# Nanobody side chains at the surface of an archaeal SRP19

The target is the signal recognition particle 19 kDa protein (SRP19) from Candidatus Bathyarchaeota archaeon.

Target sequence: MADRVLKRPGKALIWPVNIDLTKTAGQGRKIRRELCVATPKLQEISRAAESLGLEYEVHKDASRPNSWWDKTGYIIVDKRHNSKRKILEMLASEIKRLRSA

Starting nanobody, numbered sequentially along the chain: QVQLVESGGGSVQAGGSLRLSCAASGNVSSLRIMGWFRQGPGKEREGVASIIPSYDFVYYTDSVKGRFTISQDNAKNTIYLQMNSLKPEDTAMYFCAGAKKITRRPLRVRSYDYWGRGTQVTVSS

This is the structural model for those sequences.
Amino acid sequence: MADRVLKRPGKALIWPVNIDLTKTAGQGRKIRRELCVATPKLQEISRAAESLGLEYEVHKDASRPNSWWDKTGYIIVDKRHNSKRKILEMLASEIKRLRSA
Amino acid sequence: QVQLVESGGGSVQAGGSLRLSCAASGNVSSLRIMGWFRQGPGKEREGVASIIPSYDFVYYTDSVKGRFTISQDNAKNTIYLQMNSLKPEDTAMYFCAGAKKITRRPLRVRSYDYWGRGTQVTVSS
Repeated sequence: MADRVLKRPGKALIWPVNIDLTKTAGQGRKIRRELCVATPKLQEISRAAESLGLEYEVHKDASRPNSWWDKTGYIIVDKRHNSKRKILEMLASEIKRLRSA
Repeated sequence: QVQLVESGGGSVQAGGSLRLSCAASGNVSSLRIMGWFRQGPGKEREGVASIIPSYDFVYYTDSVKGRFTISQDNAKNTIYLQMNSLKPEDTAMYFCAGAKKITRRPLRVRSYDYWGRGTQVTVSS
């Protein structure tokens, strides 16, 4: 039986701070610093999602509640059968690949 | 430039298991995504599972979720499909596919550039 669709079923909210090596975990970084990228831009994250064939939506100019003054935006990504942590690591790695292209 | 060779097909009773292998050779560094497709009697070829090898990121069609597992051995340029709890509906020719570019439709036939010749899986009741 298919489960009833939740507000964001199988999706993950990705903020630039989540993969930013210049930020602390308390500031919102969600993966190890060595797996992160320096100062990732929203456009870089969305471009990485596109390059990886992920289903995503871009939400510009939004801010995190505890950082309301910093309107970085975010993307919503369809996780498929993967964890949010894997998606974050994959996006960060793809940004690195695209930056060196 | 890329050759894909499937193996591991055969006949099994319902509830059984099989493990398919697909070895890639040639210009394998150009492949960004690989996957398994199947074509049952009188049916169109459909996506089963795919994997982005560099990130071990996987996709499954709903009908095989929880029963099939796609995996890889990068040292051997090989992907696998572990098929458990097999049903007669899983009877099909299974094809390995590869592509140079990842699309948003990783289980669509049109997203793939290279194809193997297939290996037959027959599940009897």

All structures and binding changes here come from computer predictions, and none has been measured.

## Design 1

Q: The starting nanobody is the first incumbent, or best design so far. How does it respond to Pro106Gly in CDR3?

A: The swap is favored by the calculation and joins the incumbent. Neither proline nor glycine holds a steady target contact here, but other binder residues shift. Tyr59 leaves target Arg80 to hydrogen-bond with the backbone of target Leu52 and Gly53, and binder Arg105 gains a backbone-to-backbone hydrogen bond with Gly53. Binder Arg104 gives up its salt bridge to target Glu50 and its packing against Gly53. Replacing rigid proline with flexible glycine may let the loop settle differently.

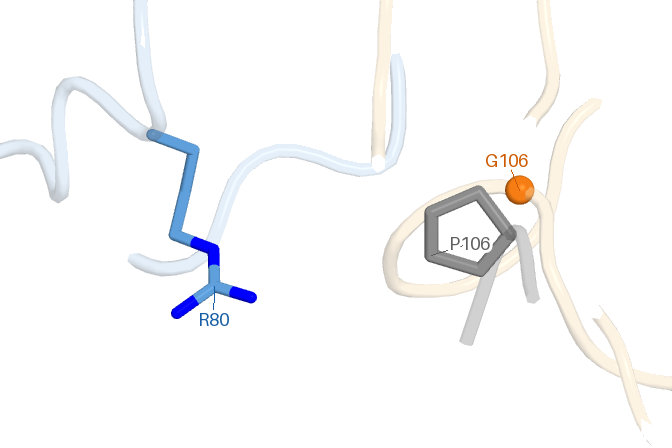
Pro106Gly near target Arg80, with the old side chain in gray, the new one in orange and target residues in blue. Dashes in these pictures mark polar contacts in a single prediction; the description keeps to bonds found in a majority of the models.

## Design 2

Q: What happens with Tyr59Ser in CDR2 and Arg104Asn in CDR3?

A: This design is predicted to bind more weakly. Ser59 lacks tyrosine's hydrogen bonds to the backbone of target Leu52 and Gly53, and only grazes target Arg80. Asn104 loses arginine's faint contact with target Gly53 and Glu55. Elsewhere, binder Arg105 comes to rest on Arg80, while binder Phe57 slips off target Lys86. Serine's hydroxyl probably cannot reach as far as tyrosine's, though either swap could contribute.

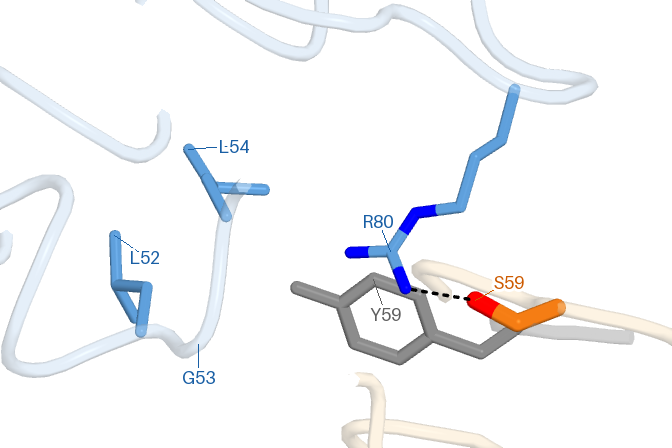
Tyr59Ser with target Leu52, Gly53, Leu54 and Arg80.

## Design 3

Q: How does Phe57Glu in CDR2 compare with the incumbent?

A: It is strongly disfavored by the calculation. The binder's Phe57 lies against target Leu54, Asn82, Lys86, Ile87 and Met90, a largely hydrophobic patch. With glutamate, the model cannot place the nanobody reliably. Burying a charge among these side chains is probably costly, even with a lysine nearby.

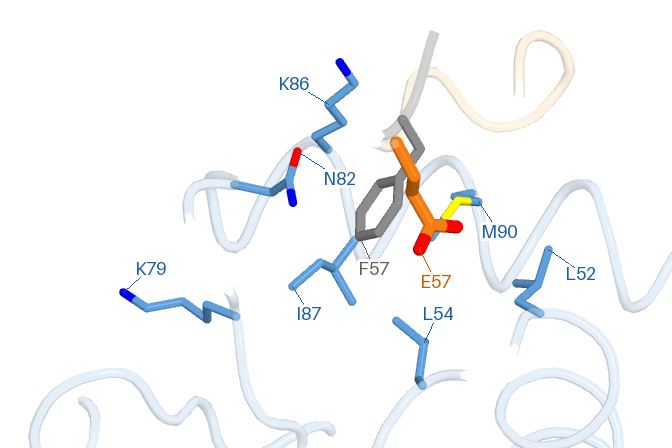
Phe57Glu laid onto the earlier design's pose, with target Leu54, Asn82, Lys86, Ile87 and Met90.

## Design 4

Q: What does Phe57Leu do at the same position?

A: The nanobody is predicted to bind much more weakly. Of the target residues that phenylalanine covers, leucine keeps only Met90. Binder Ile52 now packs against target Leu52, and binder Tyr55 gains a backbone hydrogen bond to target Lys86, but these do not compensate. Hydrophobicity alone seems insufficient, and the patch probably needs the breadth of the ring.

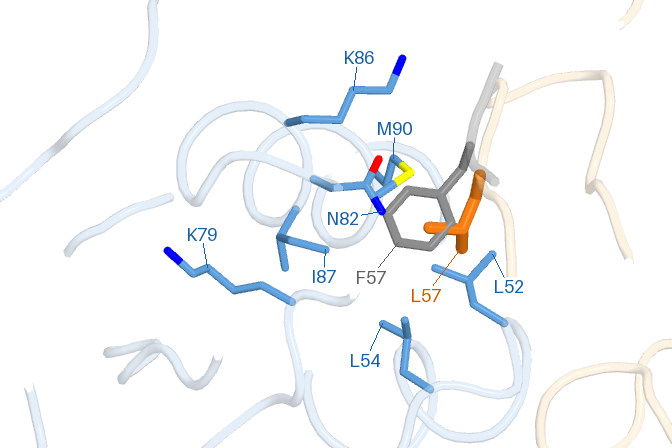
Phe57Leu with target Leu54, Asn82, Lys86, Ile87 and Met90.

## Design 5

Q: How is Ile102Met in CDR3 judged?

A: The calculation strongly disfavors it. Methionine rests on target Leu52 just as isoleucine does, but the surroundings change. Binder Tyr55 loses its packing on Leu52 and its hydrogen bond to target Glu94. Binder Tyr59 loses its bond to the Leu52 backbone and returns to target Arg80. The longer, unbranched side chain may disturb the fit of both tyrosines.

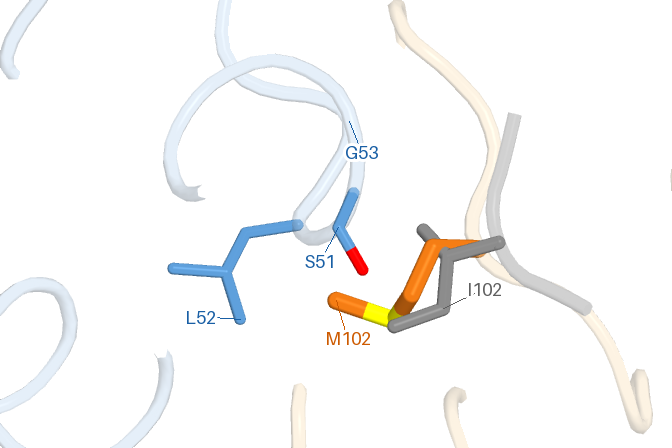
Ile102Met with target Ser51, Leu52 and Gly53.

## Design 6

Q: What follows from pairing Tyr59His with Arg104His?

A: The pair is predicted to bind more weakly than the incumbent. His104 brushes target Gly53 and Glu55, much as arginine does. His59 lies against target Arg80 instead of hydrogen-bonding to the backbone of target Leu52 and Gly53. As in design 2, this suggests that tyrosine's reach matters, but position 104 has again changed alongside it.

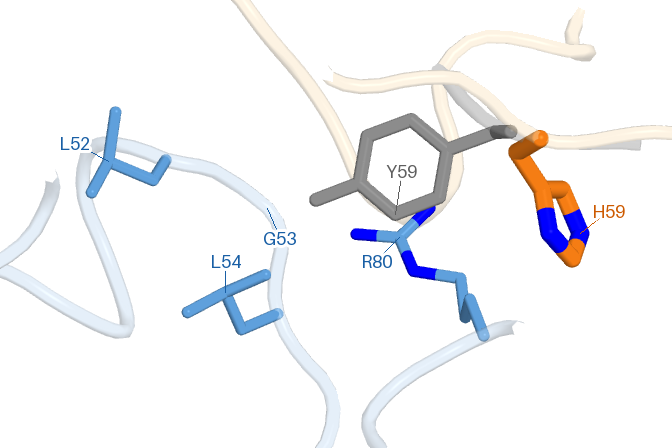
Tyr59His with target Leu52, Gly53, Leu54 and Arg80.

## Design 7

Q: How do Tyr55His and Phe57Ser, both in CDR2, fare together?

A: They are heavily disfavored by the calculation, which finds no dependable binding arrangement. In the incumbent, Tyr55 packs against target Leu52, Met90 and Ser93 and hydrogen-bonds to target Glu94, while Phe57 covers the adjoining patch. Both replacements are smaller and more polar, so much hydrophobic contact is probably lost. Their separate costs are unknown.

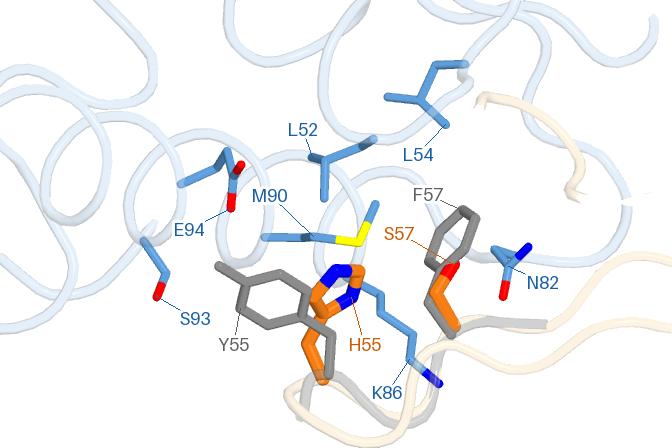
Tyr55His and Phe57Ser laid onto the earlier design's pose, with target Leu52, Leu54, Lys86, Met90 and Glu94.

## Design 8

Q: What is the effect of Arg32Ile in CDR1 with Ile52Val in CDR2?

A: The design is predicted to bind far more weakly, and its placement becomes uncertain. Binder Arg32 forms a salt bridge with target Glu94, despite lying near the like charge of target Arg97. Isoleucine cannot supply that pairing. Binder Ile52 only skims target Leu52, so the missing charge is the likelier cause, although valine could also alter the loop's support.

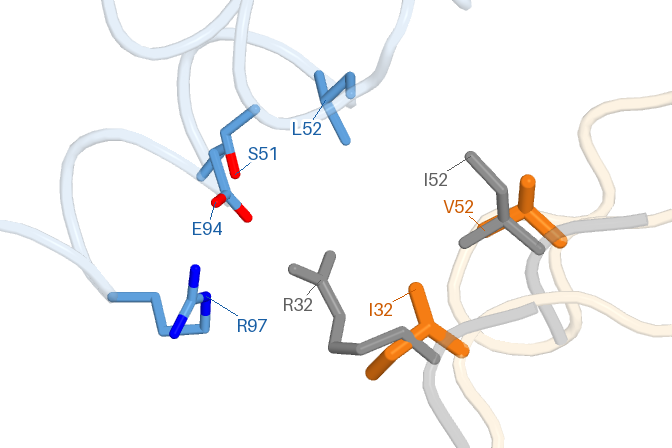
Arg32Ile and Ile52Val with target Ser51, Leu52, Glu94 and Arg97.

## Design 9

Q: Where does Val58Thr in CDR2, combined with Arg110Ser in CDR3, leave the nanobody?

A: It is predicted to bind more tightly, and both swaps join Pro106Gly in the incumbent. Val58 makes a backbone hydrogen bond to target Asn82. Thr58 instead bonds to target His81 through both backbone and side chain. Threonine keeps valine's branched shape and adds a hydroxyl, which plausibly suits this polar loop. Position 110 has no steady target contact before or after, but may still share the credit.

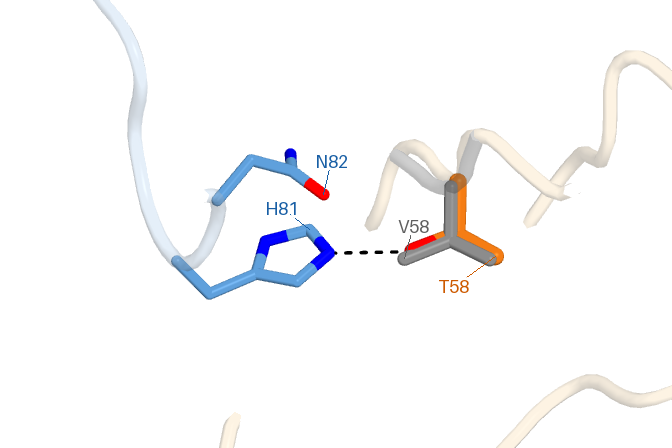
Val58Thr with target His81 and Asn82.

## Design 10

Q: What does the calculation make of Ile102Gln?

A: The swap is strongly disfavored, and no reliable complex emerges. Glutamine puts a polar amide where isoleucine meets target Leu52. Together with the methionine result, this suggests that the position needs a compact, branched shape as well as hydrophobic character.

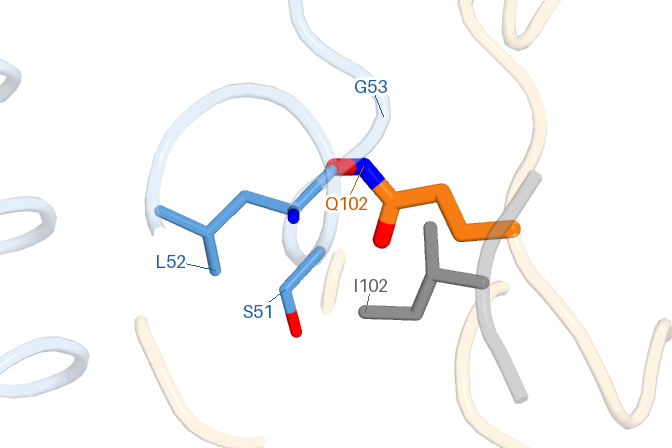
Ile102Gln with target Ser51, Leu52 and Gly53.

## Design 11

Q: How do the CDR3 swaps Thr103Asp and Arg108Leu compare with the incumbent?

A: The calculation favors them, and both are carried forward. Thr103 only grazes target Gly53, and Asp103 has no lasting target contact. Neither does arginine or leucine at 108. Elsewhere, binder Tyr55 gains packing against target Glu94, while binder Tyr59 loses a hydrogen bond to the backbone of target Leu54. These contacts do not clearly explain the gain. The pair makes CDR3 less positive, which might help beside a target rich in basic residues.

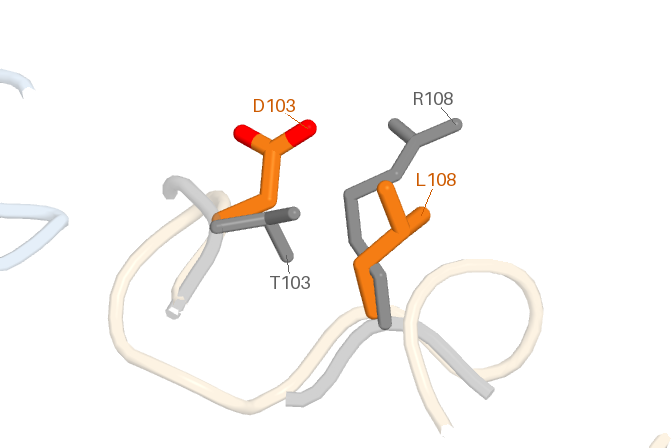
Thr103Asp and Arg108Leu, with no target residue close enough to be drawn.

## Design 12

Q: What comes of Thr58Ser together with Arg105Lys in CDR3?

A: This design is predicted to bind more weakly. Ser58 loses threonine's hydrogen bonds to target His81. Lys105 keeps the backbone bond to target Gly53 and the packing on target Glu55, but no longer packs against target Arg80, whose like charge stays close. Binder Tyr60 also leaves His81, and binder Tyr55 stops packing on target Glu94. Threonine's methyl may help orient its hydroxyl, and arginine's flat tip may stack better than lysine's, but the effects cannot be separated.

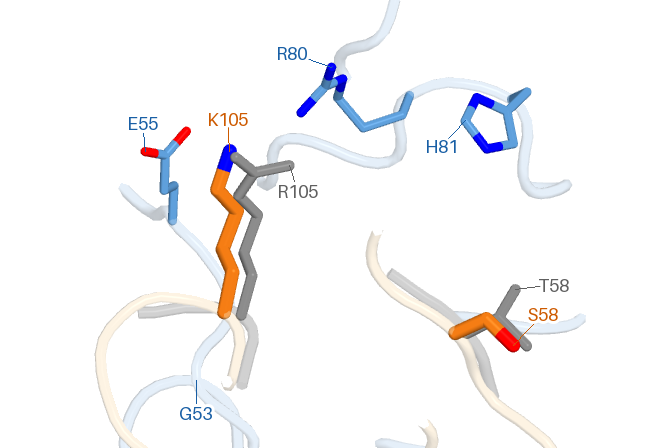
Arg105Lys and Thr58Ser with target Gly53, Glu55, Arg80 and His81.

## Design 13

Q: How does Tyr55Thr fare on its own?

A: It is strongly disfavored by the calculation, leaving no trustworthy pose. The incumbent's Tyr55 packs against target Leu52, Met90, Ser93 and Glu94, and hydrogen-bonds to both the backbone and side chain of Glu94. Threonine retains a hydroxyl but probably lacks the surface and reach for either job. This single swap shows that replacing the tyrosine can be costly by itself.

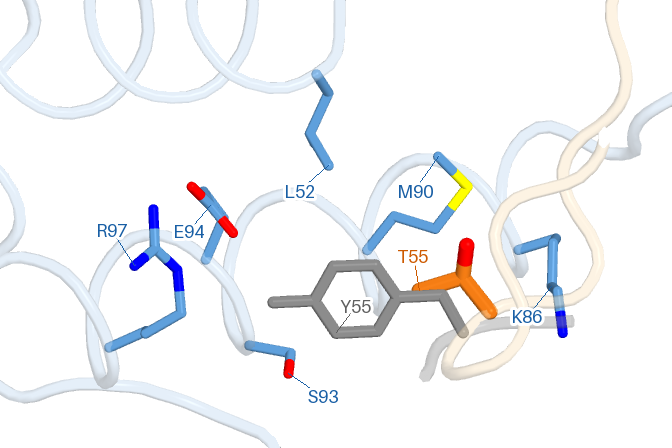
Tyr55Thr with target Leu52, Met90, Ser93 and Glu94.

## Design 14

Q: What happens when Tyr55Ser is paired with its CDR2 neighbor Asp56Thr?

A: The nanobody is predicted to bind much more weakly, and the model cannot position it with confidence. Serine offers even less surface than threonine to target Leu52 and Met90. Binder Asp56 bonds to target Lys86 through its backbone, which threonine could in principle also do. Losing the tyrosine may be explanation enough.

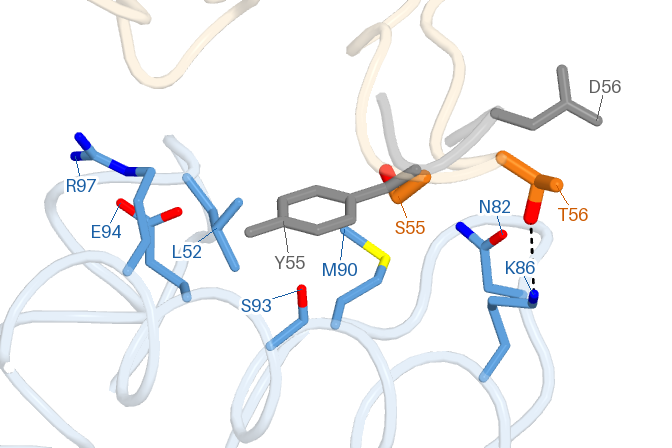
Tyr55Ser and Asp56Thr with target Leu52, Lys86, Met90, Ser93 and Glu94.

## Design 15

Q: What is the result of Tyr55Asn with Asp56Trp?

A: The calculation heavily disfavors the pair and gives no dependable pose. Asparagine can form hydrogen bonds, but is probably too short to span target Met90 and Glu94 as tyrosine does. Tryptophan removes a negative charge and adds bulk near target Lys86. Its own effect is hidden by the accompanying change at 55.

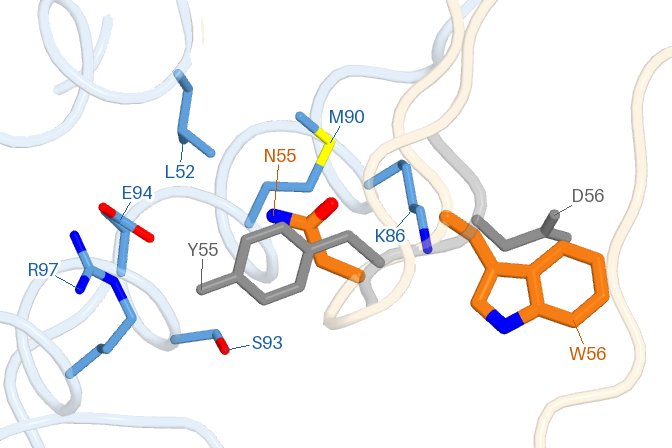
Tyr55Asn and Asp56Trp with target Leu52, Lys86, Met90, Ser93 and Glu94.

## Design 16

Q: How does the combination of Tyr55Ile and Phe57Leu perform?

A: It is predicted to bind far more weakly, with no convincing placement on the target. Both positions stay hydrophobic, but both rings around target Met90 are gone, as is the hydroxyl that can bond to target Glu94. Phe57Leu is already costly alone in design 4, so this says little about isoleucine itself.

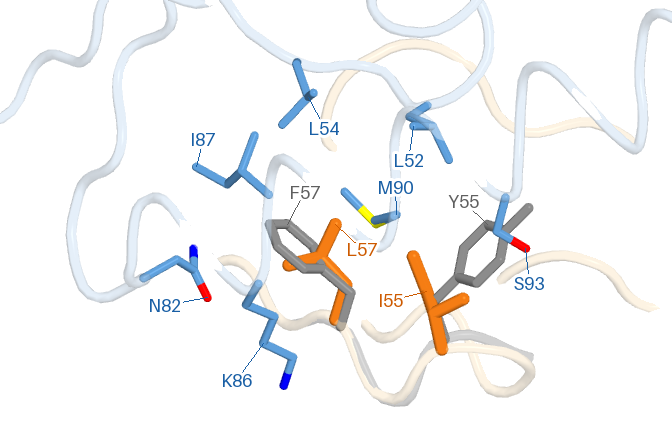
Tyr55Ile and Phe57Leu laid onto the earlier design's pose, with target Leu52, Leu54, Lys86, Ile87 and Met90.

## Design 17

Q: What do Arg32Trp and Tyr59Val do to the prediction?

A: They are strongly disfavored by the calculation, and the complex becomes uncertain. Tryptophan cannot replace the salt bridge from binder Arg32 to target Glu94. The incumbent's Tyr59 hydrogen-bonds to the backbone of target Leu52 and packs on target Leu54, and valine has neither its hydroxyl nor its length. Either loss could matter.

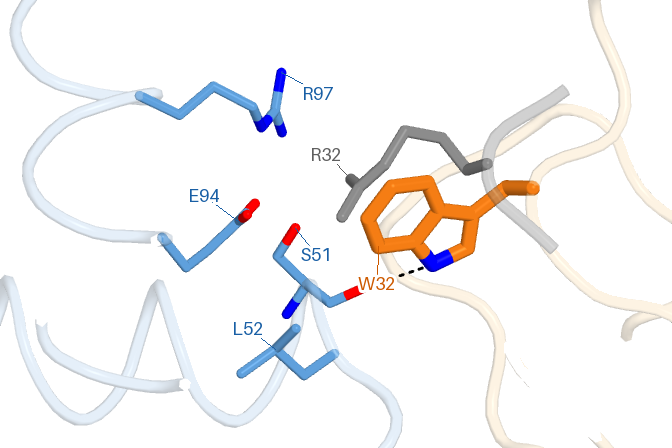
Arg32Trp with target Ser51, Leu52, Glu94 and Arg97.

## Design 18

Q: How does Arg32Tyr fare alongside Arg105Lys?

A: This design is predicted to bind much more weakly and has no reliable pose. Tyrosine removes the positive charge facing target Glu94, while lysine alters the residue lying against target Glu55 and Arg80. Arg105Lys accompanies a milder decline in design 12, which points toward position 32 as the larger problem without proving it.

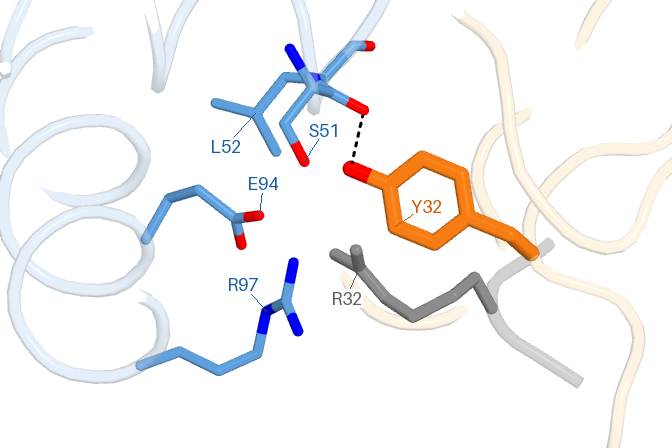
Arg32Tyr with target Ser51, Leu52, Glu94 and Arg97.

## The overall best design

Design 11 is the best overall, carrying Val58Thr, Thr103Asp, Pro106Gly, Arg108Leu and Arg110Ser. It is predicted to bind much more tightly than the starting nanobody, with a confidently modelled interface.

Final sequence: QVQLVESGGGSVQAGGSLRLSCAASGNVSSLRIMGWFRQGPGKEREGVASIIPSYDFTYYTDSVKGRFTISQDNAKNTIYLQMNSLKPEDTAMYFCAGAKKIDRRGLLVSSYDYWGRGTQVTVSS

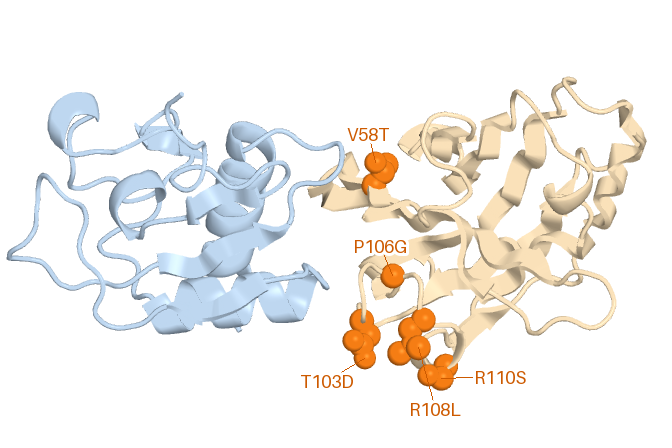
The whole final complex, with the target in pale blue, the binder in pale orange and side chains that differ from the start as orange spheres.

## What this target wants from a binder

The predictions favor two aromatic side chains in CDR2. Binder Phe57 covers target Leu54, Asn82, Lys86, Ile87 and Met90. Binder Tyr55 spans target Leu52, Met90 and Ser93 while hydrogen-bonding to Glu94. In CDR3, position 102 does best with branched, hydrophobic isoleucine against target Leu52.

Around this core, the favored design has binder Arg32 paired with target Glu94, Thr58 bonded to target His81, Tyr59 reaching the backbone of target Leu52, and Arg105 lying along target Gly53, Glu55 and Arg80. These preferences are less certain because each position changes only alongside another. Binder Asp56 adds a backbone bond to target Lys86. From the framework, Tyr60 rests on His81 and Asp62 forms a salt bridge with Arg80.

The room for predicted improvement lies mostly in CDR3 positions with little direct contact, where glycine at 106 helps on its own and the other favored swaps lower the positive charge. The calculations argue against shrinking either core ring, placing a charge at 57, putting a longer or polar side chain at 102, or removing the positive charge at 32.